An arginine on one strand of the small ribosomal subunit protein uS17 distinguishes the site considered here: the starting minibinder meets it with backbone atoms, an acidic side chain and nonpolar side chains at once. All structures and binding outcomes below are calculated predictions, not experimental measurements.

Target sequence: MTKPRDIGVEVQPPAHKWDGDPHDPFYGSLPVRGQLLQGIVVRARAQRTAVVKIERMKYDSKYERYQRRSSRIQAHSPASVGAREGDNVTIMECRPLSKTKSFVIIERRGA

Starting binder sequence: GPEEEENFRQVNRAWNRAADDAPDEVVIAFADAMDANPDDARAMKRQMRRIVRRFGGEYRRYLDW

In silico complex, binder last:
């Protein structure tokens, strides 16, 4: 029974079997470090890629206040975590996996 | 080559602008275009122009082409 690697942050363990993905941070060789972001999966067309919507704050000098803004980040989606559209997830920074992906889903929340 | 690298930079800038500002349906369409031809930035640029035409000319501001 293969146990998931300690990735250095306190998250819910992955609920599903590893499919051999070398970019899986729990069972493959992908190190993770950096910022943790929480958001909602808005697209999960491929098994290994998701678009995650993150809320952020942006200062608006015209109104001299912060405004809520949404951002979307393309993230690697390991099968061991099994995130689907509509899920609340945690993503974490990693080395660039492609020209547009430098985050990976490490936790599926509220399943 | 250098032209293809510039095309990828343009695509990445357009993605980042849309990802920070556009409605979900526009962002998802951009992501789909990038996934369809991951090594062909010219194809991505053509598809992004079609997406802007479909969703509305205001979204042209994301594109440098």
């Amino acid at each position: 029974m293969t146990k998931p690697r300690d990735i250095g942050v306190e998250v819910q363990p992955p609920a599903h079997k590893w499919d051999g993905d070398p970019h899986d941070p729990f069972y493959g060789s992908l190190p993770v470090r950096g910022q943790l972001l929480q958001g909602i999966v808005v697209r999960a067309r491929a098994q290994r890629t998701a678009v995650v919507k993150i809320e952020r704050m942006k200062y608006d000098s015209k109104y001299e206040r912060y405004q809520r803004r949404s951002s979307r980040i393309q993230a690697h989606s390991p099968a061991s975590v099994g995130a689907r559209e509509g899920d609340n997830v945690t993503i974490m920074e990693c080395r660039p996996l492609s020209k547009t992906k430098s985050f990976v889903i490490i936790e599926r929340r509220g399943a | 080559g250098p032209e293809e690298e510039e095309n990828f930079r343009q695509v990445n800038r357009a993605w980042n602008r849309a990802a920070d500002d556009a409605p979900d349906e526009v962002v998802i369409a951009f992501a789909d275009a990038m996934d369809a031809n991951p090594d062909d930035a010219r194809a991505m640029k053509r598809q992004m122009r079609r997406i802007v035409r479909r969703f509305g000319g205001e979204y042209r501001r994301y594109l440098d082409w």

That arginine is target R72. The surrounding surface is strongly basic, with R43, K53, R56 and R69 on strands and K99 on a loop. The binder faces it with helix 1, helix 2 and the loop between them. Each variant is compared with the parent sequence, meaning the best design up to that point, and replacement positions always refer to the binder.

## Variant 1

Replacing F with L at position 8 and A with Y at position 22 is predicted to weaken binding. In the parent sequence, binder F8 on helix 1 rests against target K99, and the backbone of loop residue A22 hydrogen-bonds to target R72. The variant cannot be placed reliably on the target. Leucine may offer the lysine too little surface, or tyrosine may crowd the loop.

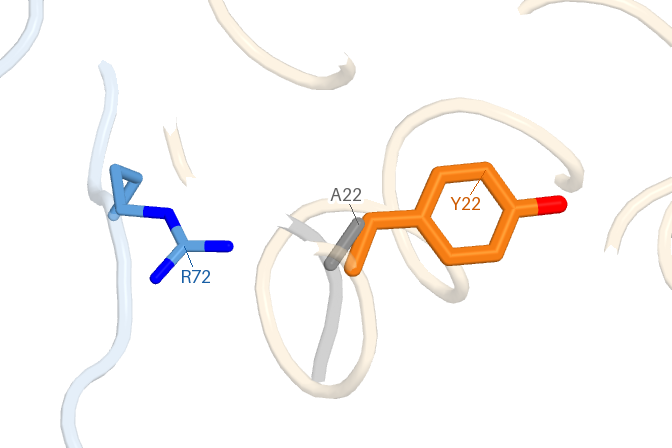
A to Y at position 22 beside target R72, with the old side chain in gray, the new one in orange and target residues in blue. Throughout, dashed lines are the polar contacts of just the one model drawn; some don't hold up in repeat predictions, and the text doesn't count them.

## Variant 2

With D to N at position 21 and I to V at position 28, computed binding goes up sharply. Position 21, at the end of helix 1, grazes target R69 and R72 as aspartate and only R72 as asparagine. On helix 2, V28 lies against target R43 just as I28 does. The smaller side chain may fit more comfortably, but these modest differences do not explain so large a gain. Both replacements enter the parent sequence.

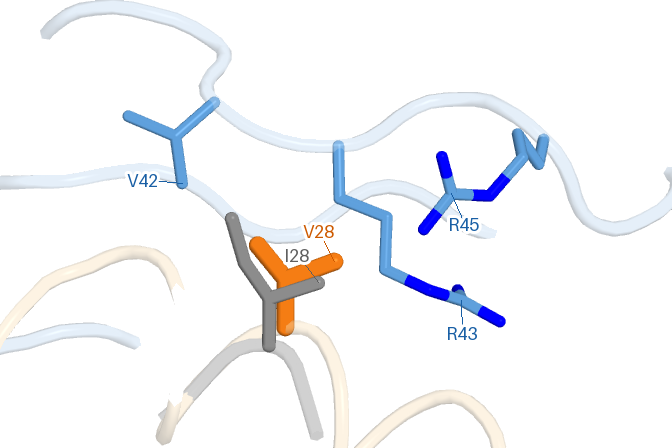
I to V at position 28, with target V42, R43 and R45.

## Variant 3

The pair A to G at position 19 and D to E at position 20 ranks far worse. Binder A19 normally leans on target R72 and hydrogen-bonds to it, including backbone to backbone, while binder D20 hydrogen-bonds to target S71. No dependable binding geometry emerges for the variant. Glycine removes a methyl group and tends to loosen helices, which could disturb the backbone pairing, though glutamate's effect cannot be separated.

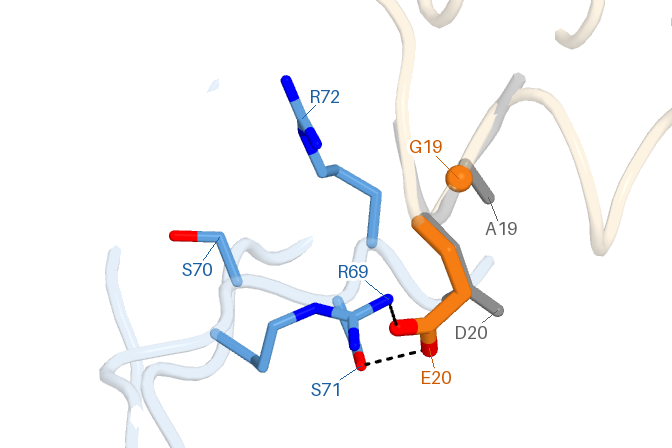
A to G at position 19 and D to E at position 20, with target R69, S70, S71 and R72.

## Variant 4

Computed binding drops steeply after A to V at position 18 and V to D at position 28. The parent's A18 only brushes target R72, whereas its V28 sits against target R43. The variant's placement is uncertain. Although aspartate complements arginine in charge, position 28 may need a nonpolar surface, and branched valine at position 18 is also less suited to a helix than alanine.

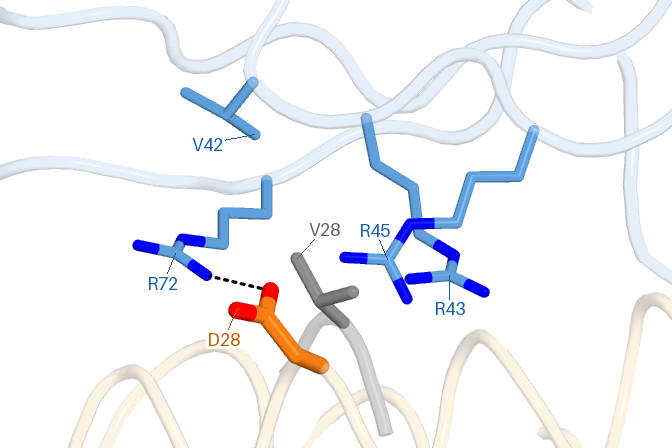
V to D at position 28, with target V42, R43, R45 and R72.

## Variant 5

A to G at position 19, combined with D to A at position 35, is predicted to weaken binding greatly. Binder D35 on helix 2 forms a salt bridge with target R43 and touches target A46, and alanine cannot supply that charge. As in variant 3, the complex is poorly defined. The recurrence casts suspicion on glycine at the R72 anchor, although it is never tested alone.

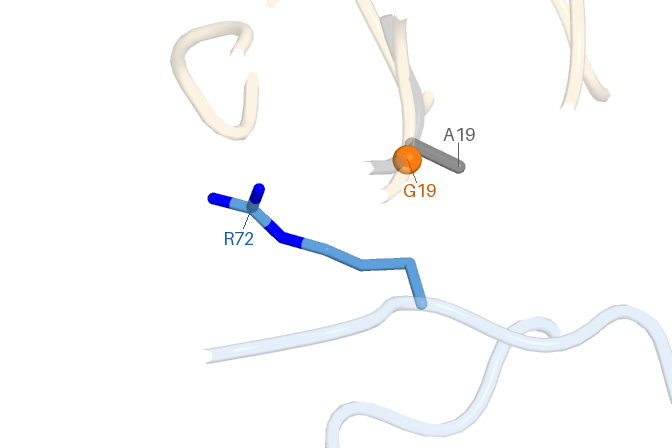
A to G at position 19, beside target R72.

## Variant 6

Changing F to Y at position 8 and D to S at position 32 gives a much worse ranking. In the parent sequence, D32 on helix 2 pairs with target R43 and R45, and F8 contacts target K99. The variant finds no convincing orientation. Serine gives up a negative charge facing arginines, a plausible cost, while tyrosine adds a polar hydroxyl to the ring.

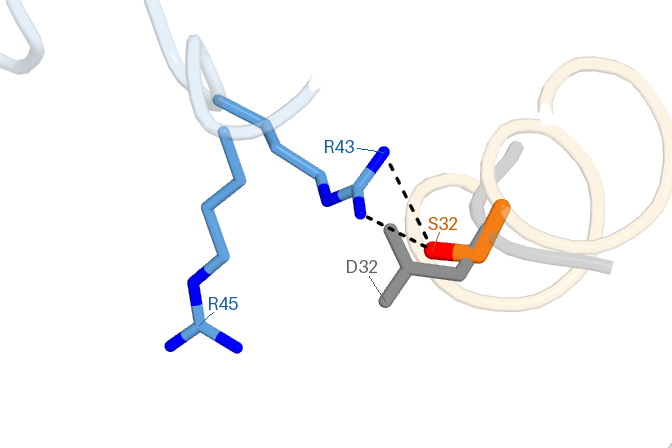
D to S at position 32, with target R43 and R45.

## Variant 7

W to H at position 15 and V to Y at position 27 together send computed binding far down. Binder W15 on helix 1 lies against target Q74, and binder V27 on helix 2 against target R72. The new contacts cannot be assigned with confidence. Histidine shrinks one nonpolar surface and tyrosine enlarges the other, so a gap, crowding or both may be responsible.

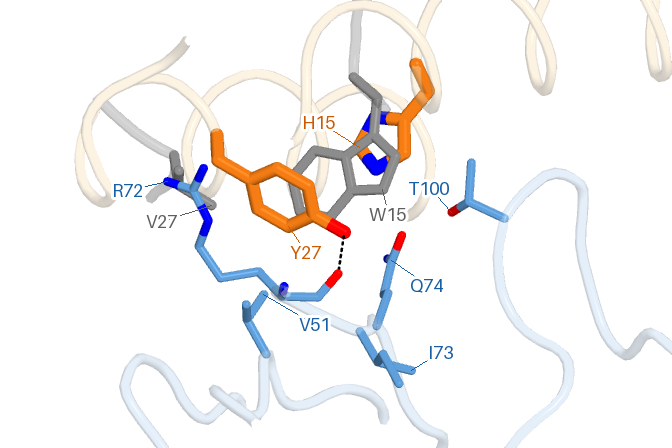
V to Y at position 27 and W to H at position 15, with target V51, R72, I73, Q74 and T100.

## Variant 8

Introducing D to E at position 20 and D to Q at position 35 is predicted to strengthen binding. Binder E20 retains the hydrogen bond to target S71 and adds salt bridges to target R56 and R69. Binder Q35 gives up the salt bridge to target R43 but keeps contact with A46, reaches T49 and hydrogen-bonds to Q74. Each longer side chain finds additional partners, so either could contribute, and both are carried forward. The result also points toward glycine as the liability in variant 3.

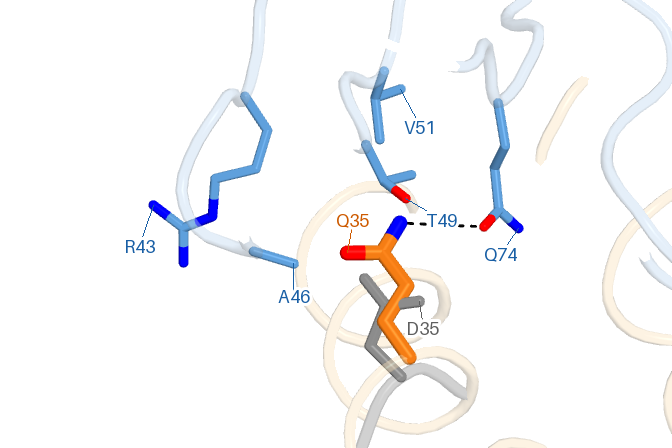
D to Q at position 35, with target R43, A46, T49, V51 and Q74.

## Variant 9

This variant carries N to K at position 21, V to I at position 28 and D to Y at position 32, and it ranks far worse. Its position on the target is unresolved. Lysine puts positive charge where binder N21 skirts target R69 and R72, and tyrosine removes the acid that pairs with target R43. These charge changes seem likelier causes than isoleucine, which the starting design accommodates against R43.

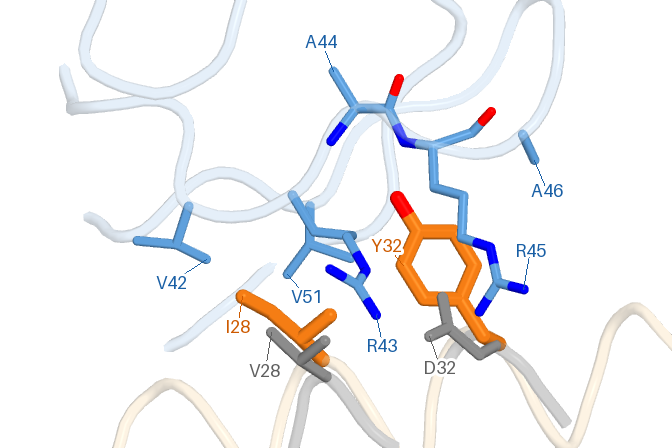
V to I at position 28 and D to Y at position 32, overlaid on the parent's pose, with target V42, R43, A44, R45, A46 and V51.

## Variant 10

Predicted binding weakens markedly with F to Y at position 8 and P to V at position 23. Binder Y8 still rests on target K99, and V23, like the proline, makes only glancing contact with target R72. The contacts therefore leave the loss unexplained. Proline may help shape the loop, although tyrosine at position 8 is also present in the poorly ranked variant 6.

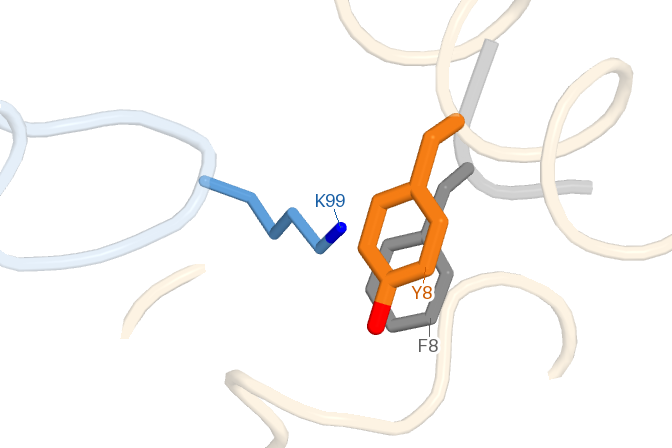
F to Y at position 8, beside target K99.

## Variant 11

E to Y at position 20, V to W at position 28 and Q to F at position 35 lower computed binding substantially. No trustworthy complex is obtained. Tyrosine cannot reproduce the salt bridges from binder E20 to target R56 and R69, and phenylalanine cannot reproduce the hydrogen bond from binder Q35 to target Q74. Tryptophan may also be too bulky beside target R43.

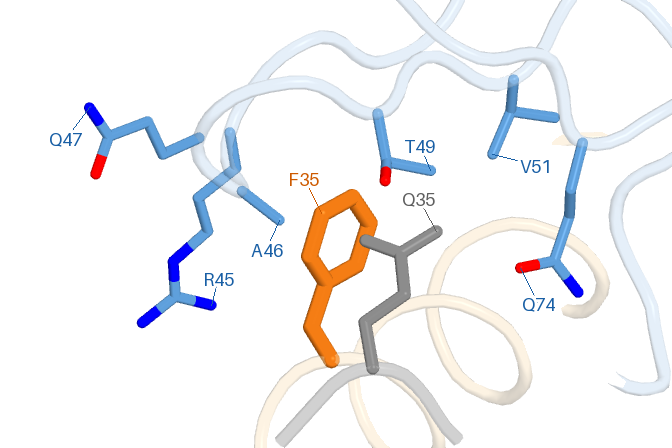
Q to F at position 35, overlaid on the parent's pose, with target R45, A46, Q47, T49, V51 and Q74.

## Variant 12

A far worse ranking follows A to S at position 22 and D to K at position 24. Binder D24 on helix 2 normally forms salt bridges with target K53 and R72, and the model cannot settle the variant onto the site. Charge reversal is the likelier explanation, since lysine should repel both partners, whereas serine could in principle keep the backbone hydrogen bond from binder A22 to R72.

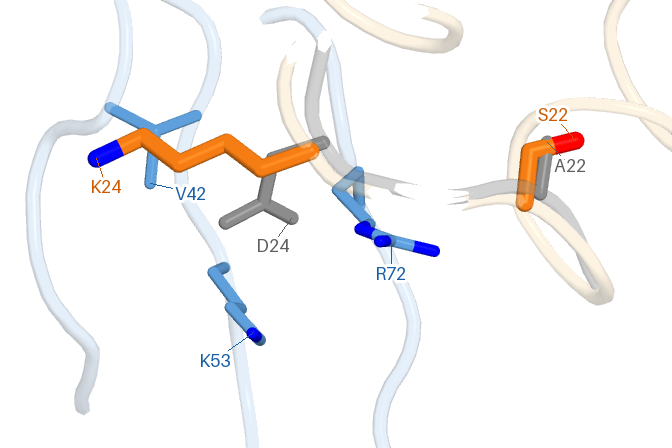
D to K at position 24 and A to S at position 22, overlaid on the parent's pose, with target V42, K53 and R72.

## Variant 13

Replacing N with D at position 12 and Q with A at position 35 is predicted to weaken binding considerably. Binder D12 on helix 1 loses the asparagine's light contact with target K99 and T100. Binder A35 merely grazes target Q47, giving up the glutamine's contacts with A46, T49 and Q74. A salt bridge appears between binder E5 and target K99, but apparently does not compensate.

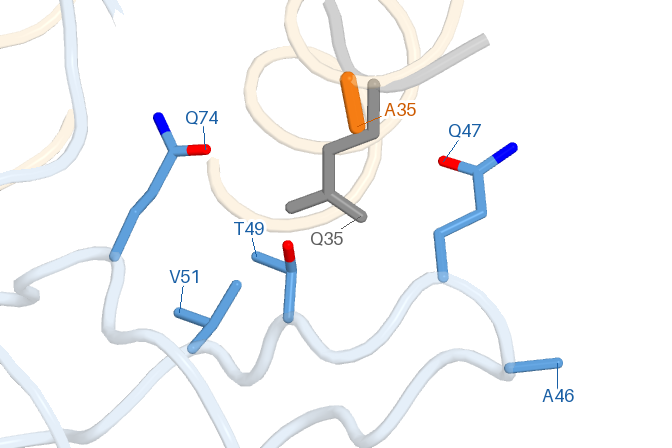
Q to A at position 35, with target A46, Q47, T49, V51 and Q74.

## Variant 14

With E to R at position 5 and E to Q at position 20, computed binding falls a long way. The variant lacks a credible docking arrangement. Glutamine matches binder E20 in size but lacks the charge for salt bridges with target R56 and R69. Binder E5 has no persistent partner in the parent sequence, yet arginine there further reduces the binder's negative charge, which may matter against this basic surface.

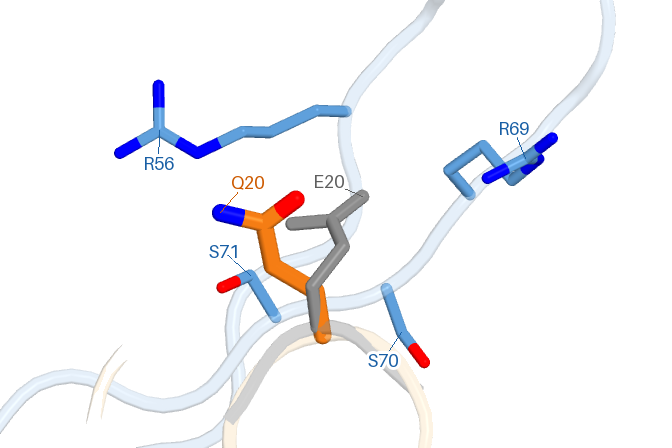
E to Q at position 20, with target R56, R69, S70 and S71.

## Variant 15

The combination of A to P at position 19 and A to R at position 22 ranks much worse. Both binder alanines hydrogen-bond to target R72 through their backbones, and the variant has no well-supported placement. Proline may distort the end of helix 1, while arginine brings a like charge close to R72.

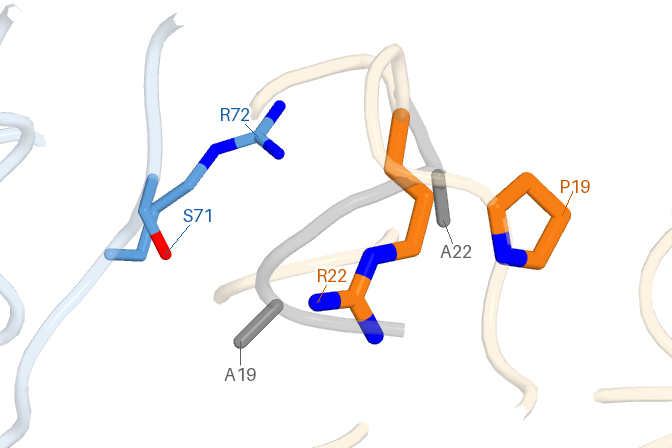
A to R at position 22 and A to P at position 19, overlaid on the parent's pose, with target S71 and R72.

## Variant 16

N to T at position 12 and M to L at position 34 leave predicted binding essentially unchanged. Binder T12 settles against target T100, and L34 on helix 2 preserves the methionine's contact with that residue. Binder W15 also gains contact with T100, and binder D24 lies closer against target K53. This edge seems tolerant of conservative replacements, but the added contacts bring no clear benefit, and the parent sequence is retained.

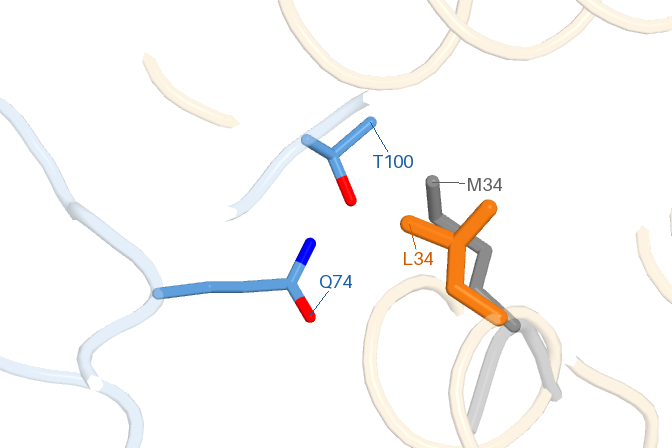
M to L at position 34, with target Q74 and T100.

## Variant 17

Computed binding goes up with F to W at position 8, E to D at position 20 and M to I at position 44. Binder W8 keeps the contact with target K99 and offers a broader ring to the lysine's aliphatic stem. Binder D20 retains its bonds to target R56 and S71 but loses the salt bridge to R69, which thus appears dispensable. Position 44, on helix 3, has no lasting target contact as either residue, so any effect is presumably indirect. No single replacement can be credited, and all three join the parent sequence.

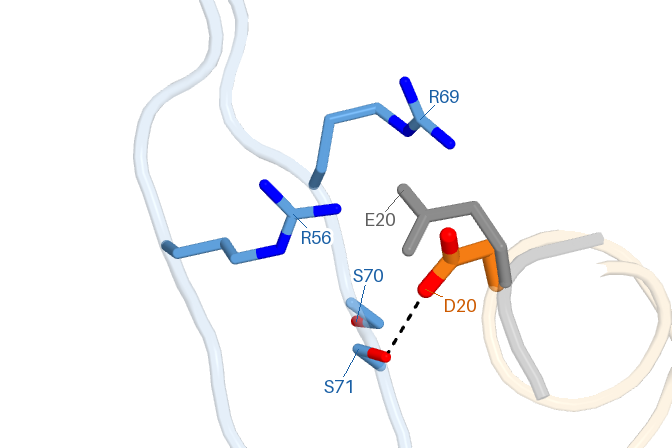
E to D at position 20, with target R56, R69, S70 and S71.

## Variant 18

N to T at position 12, paired with W to N at position 15, is predicted to weaken binding severely. The parent's W15 spans target R72 and Q74, a surface that asparagine is too small to cover, and the variant's orientation is indeterminate. Because threonine at position 12 is tolerated in variant 16, loss of the tryptophan is the more probable cause.

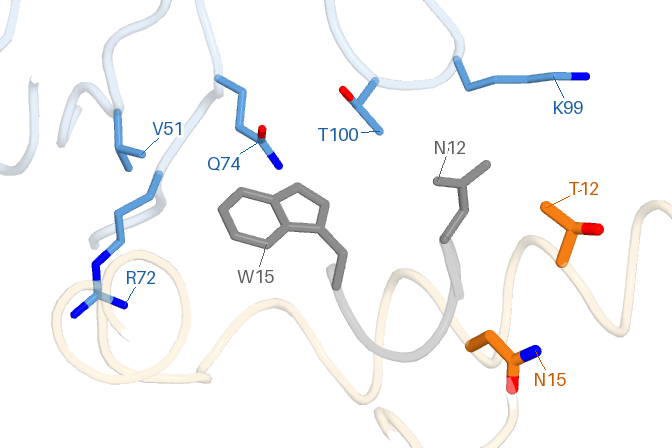
N to T at position 12 and W to N at position 15, overlaid on the parent's pose, with target V51, R72, Q74, K99 and T100.

## Variant 19

After N to Y at position 21 and P to Y at position 23, the design ranks far worse. Binder Y21 turns a faint contact with target R69 into a hydrogen bond, and Y23 remains at the fringe of target R72. These contacts do not account for the decline. Variant 10 also removes P23, which is consistent with a structural role for proline in the loop.

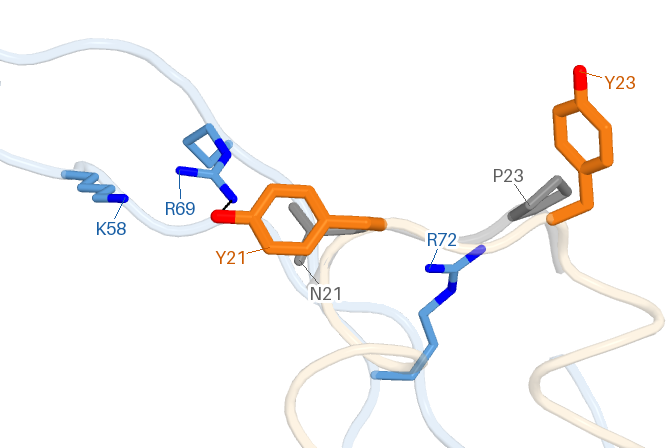
N to Y at position 21 and P to Y at position 23, with target K58, R69 and R72.

## The resulting design

Variant 17 is the best design overall. It ranks far better than the start, and its interface is predicted with confidence. It carries W8, N21, V28, Q35 and I44, with position 20 back at its original aspartate.

Final binder sequence: GPEEEENWRQVNRAWNRAADNAPDEVVVAFADAMQANPDDARAIKRQMRRIVRRFGGEYRRYLDW

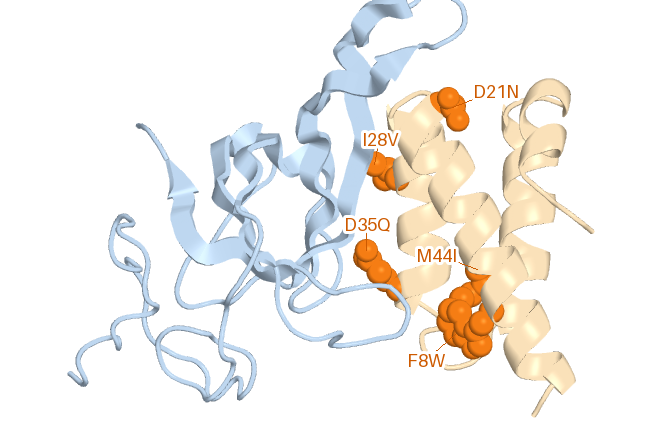
The final complex, with the target in pale blue, the binder in pale orange and side chains that differ from the start as orange spheres.

## What the predictions favor

The predictions favor a binder built around target R72, with alanines at positions 19 and 22 presenting backbone hydrogen bonds and with W15 and V27 supplying nonpolar contact. Acids suit the surrounding positive charges: D or E at position 20 for target R56 and S71, D24 for K53 and R72, and D32 for R43. The top-ranked design also places a compact valine at position 28 against target R43, a glutamine at position 35 reaching A46, T49 and Q74, and a tryptophan at position 8 against K99. Either M or L at position 34 can meet target T100.

Because replacements are always tested in combination, the cautions are inferences. The predictions disfavor neutralizing or reversing the acids at positions 20, 24 and 32, adding positive charge near R72, placing glycine or proline at position 19, shrinking W15 and replacing P23. Variants with tyrosine at position 8, alanine at position 35 or bulky aromatics at positions 27 and 28 also rank poorly. An extra contact at the rim does not by itself ensure stronger predicted binding.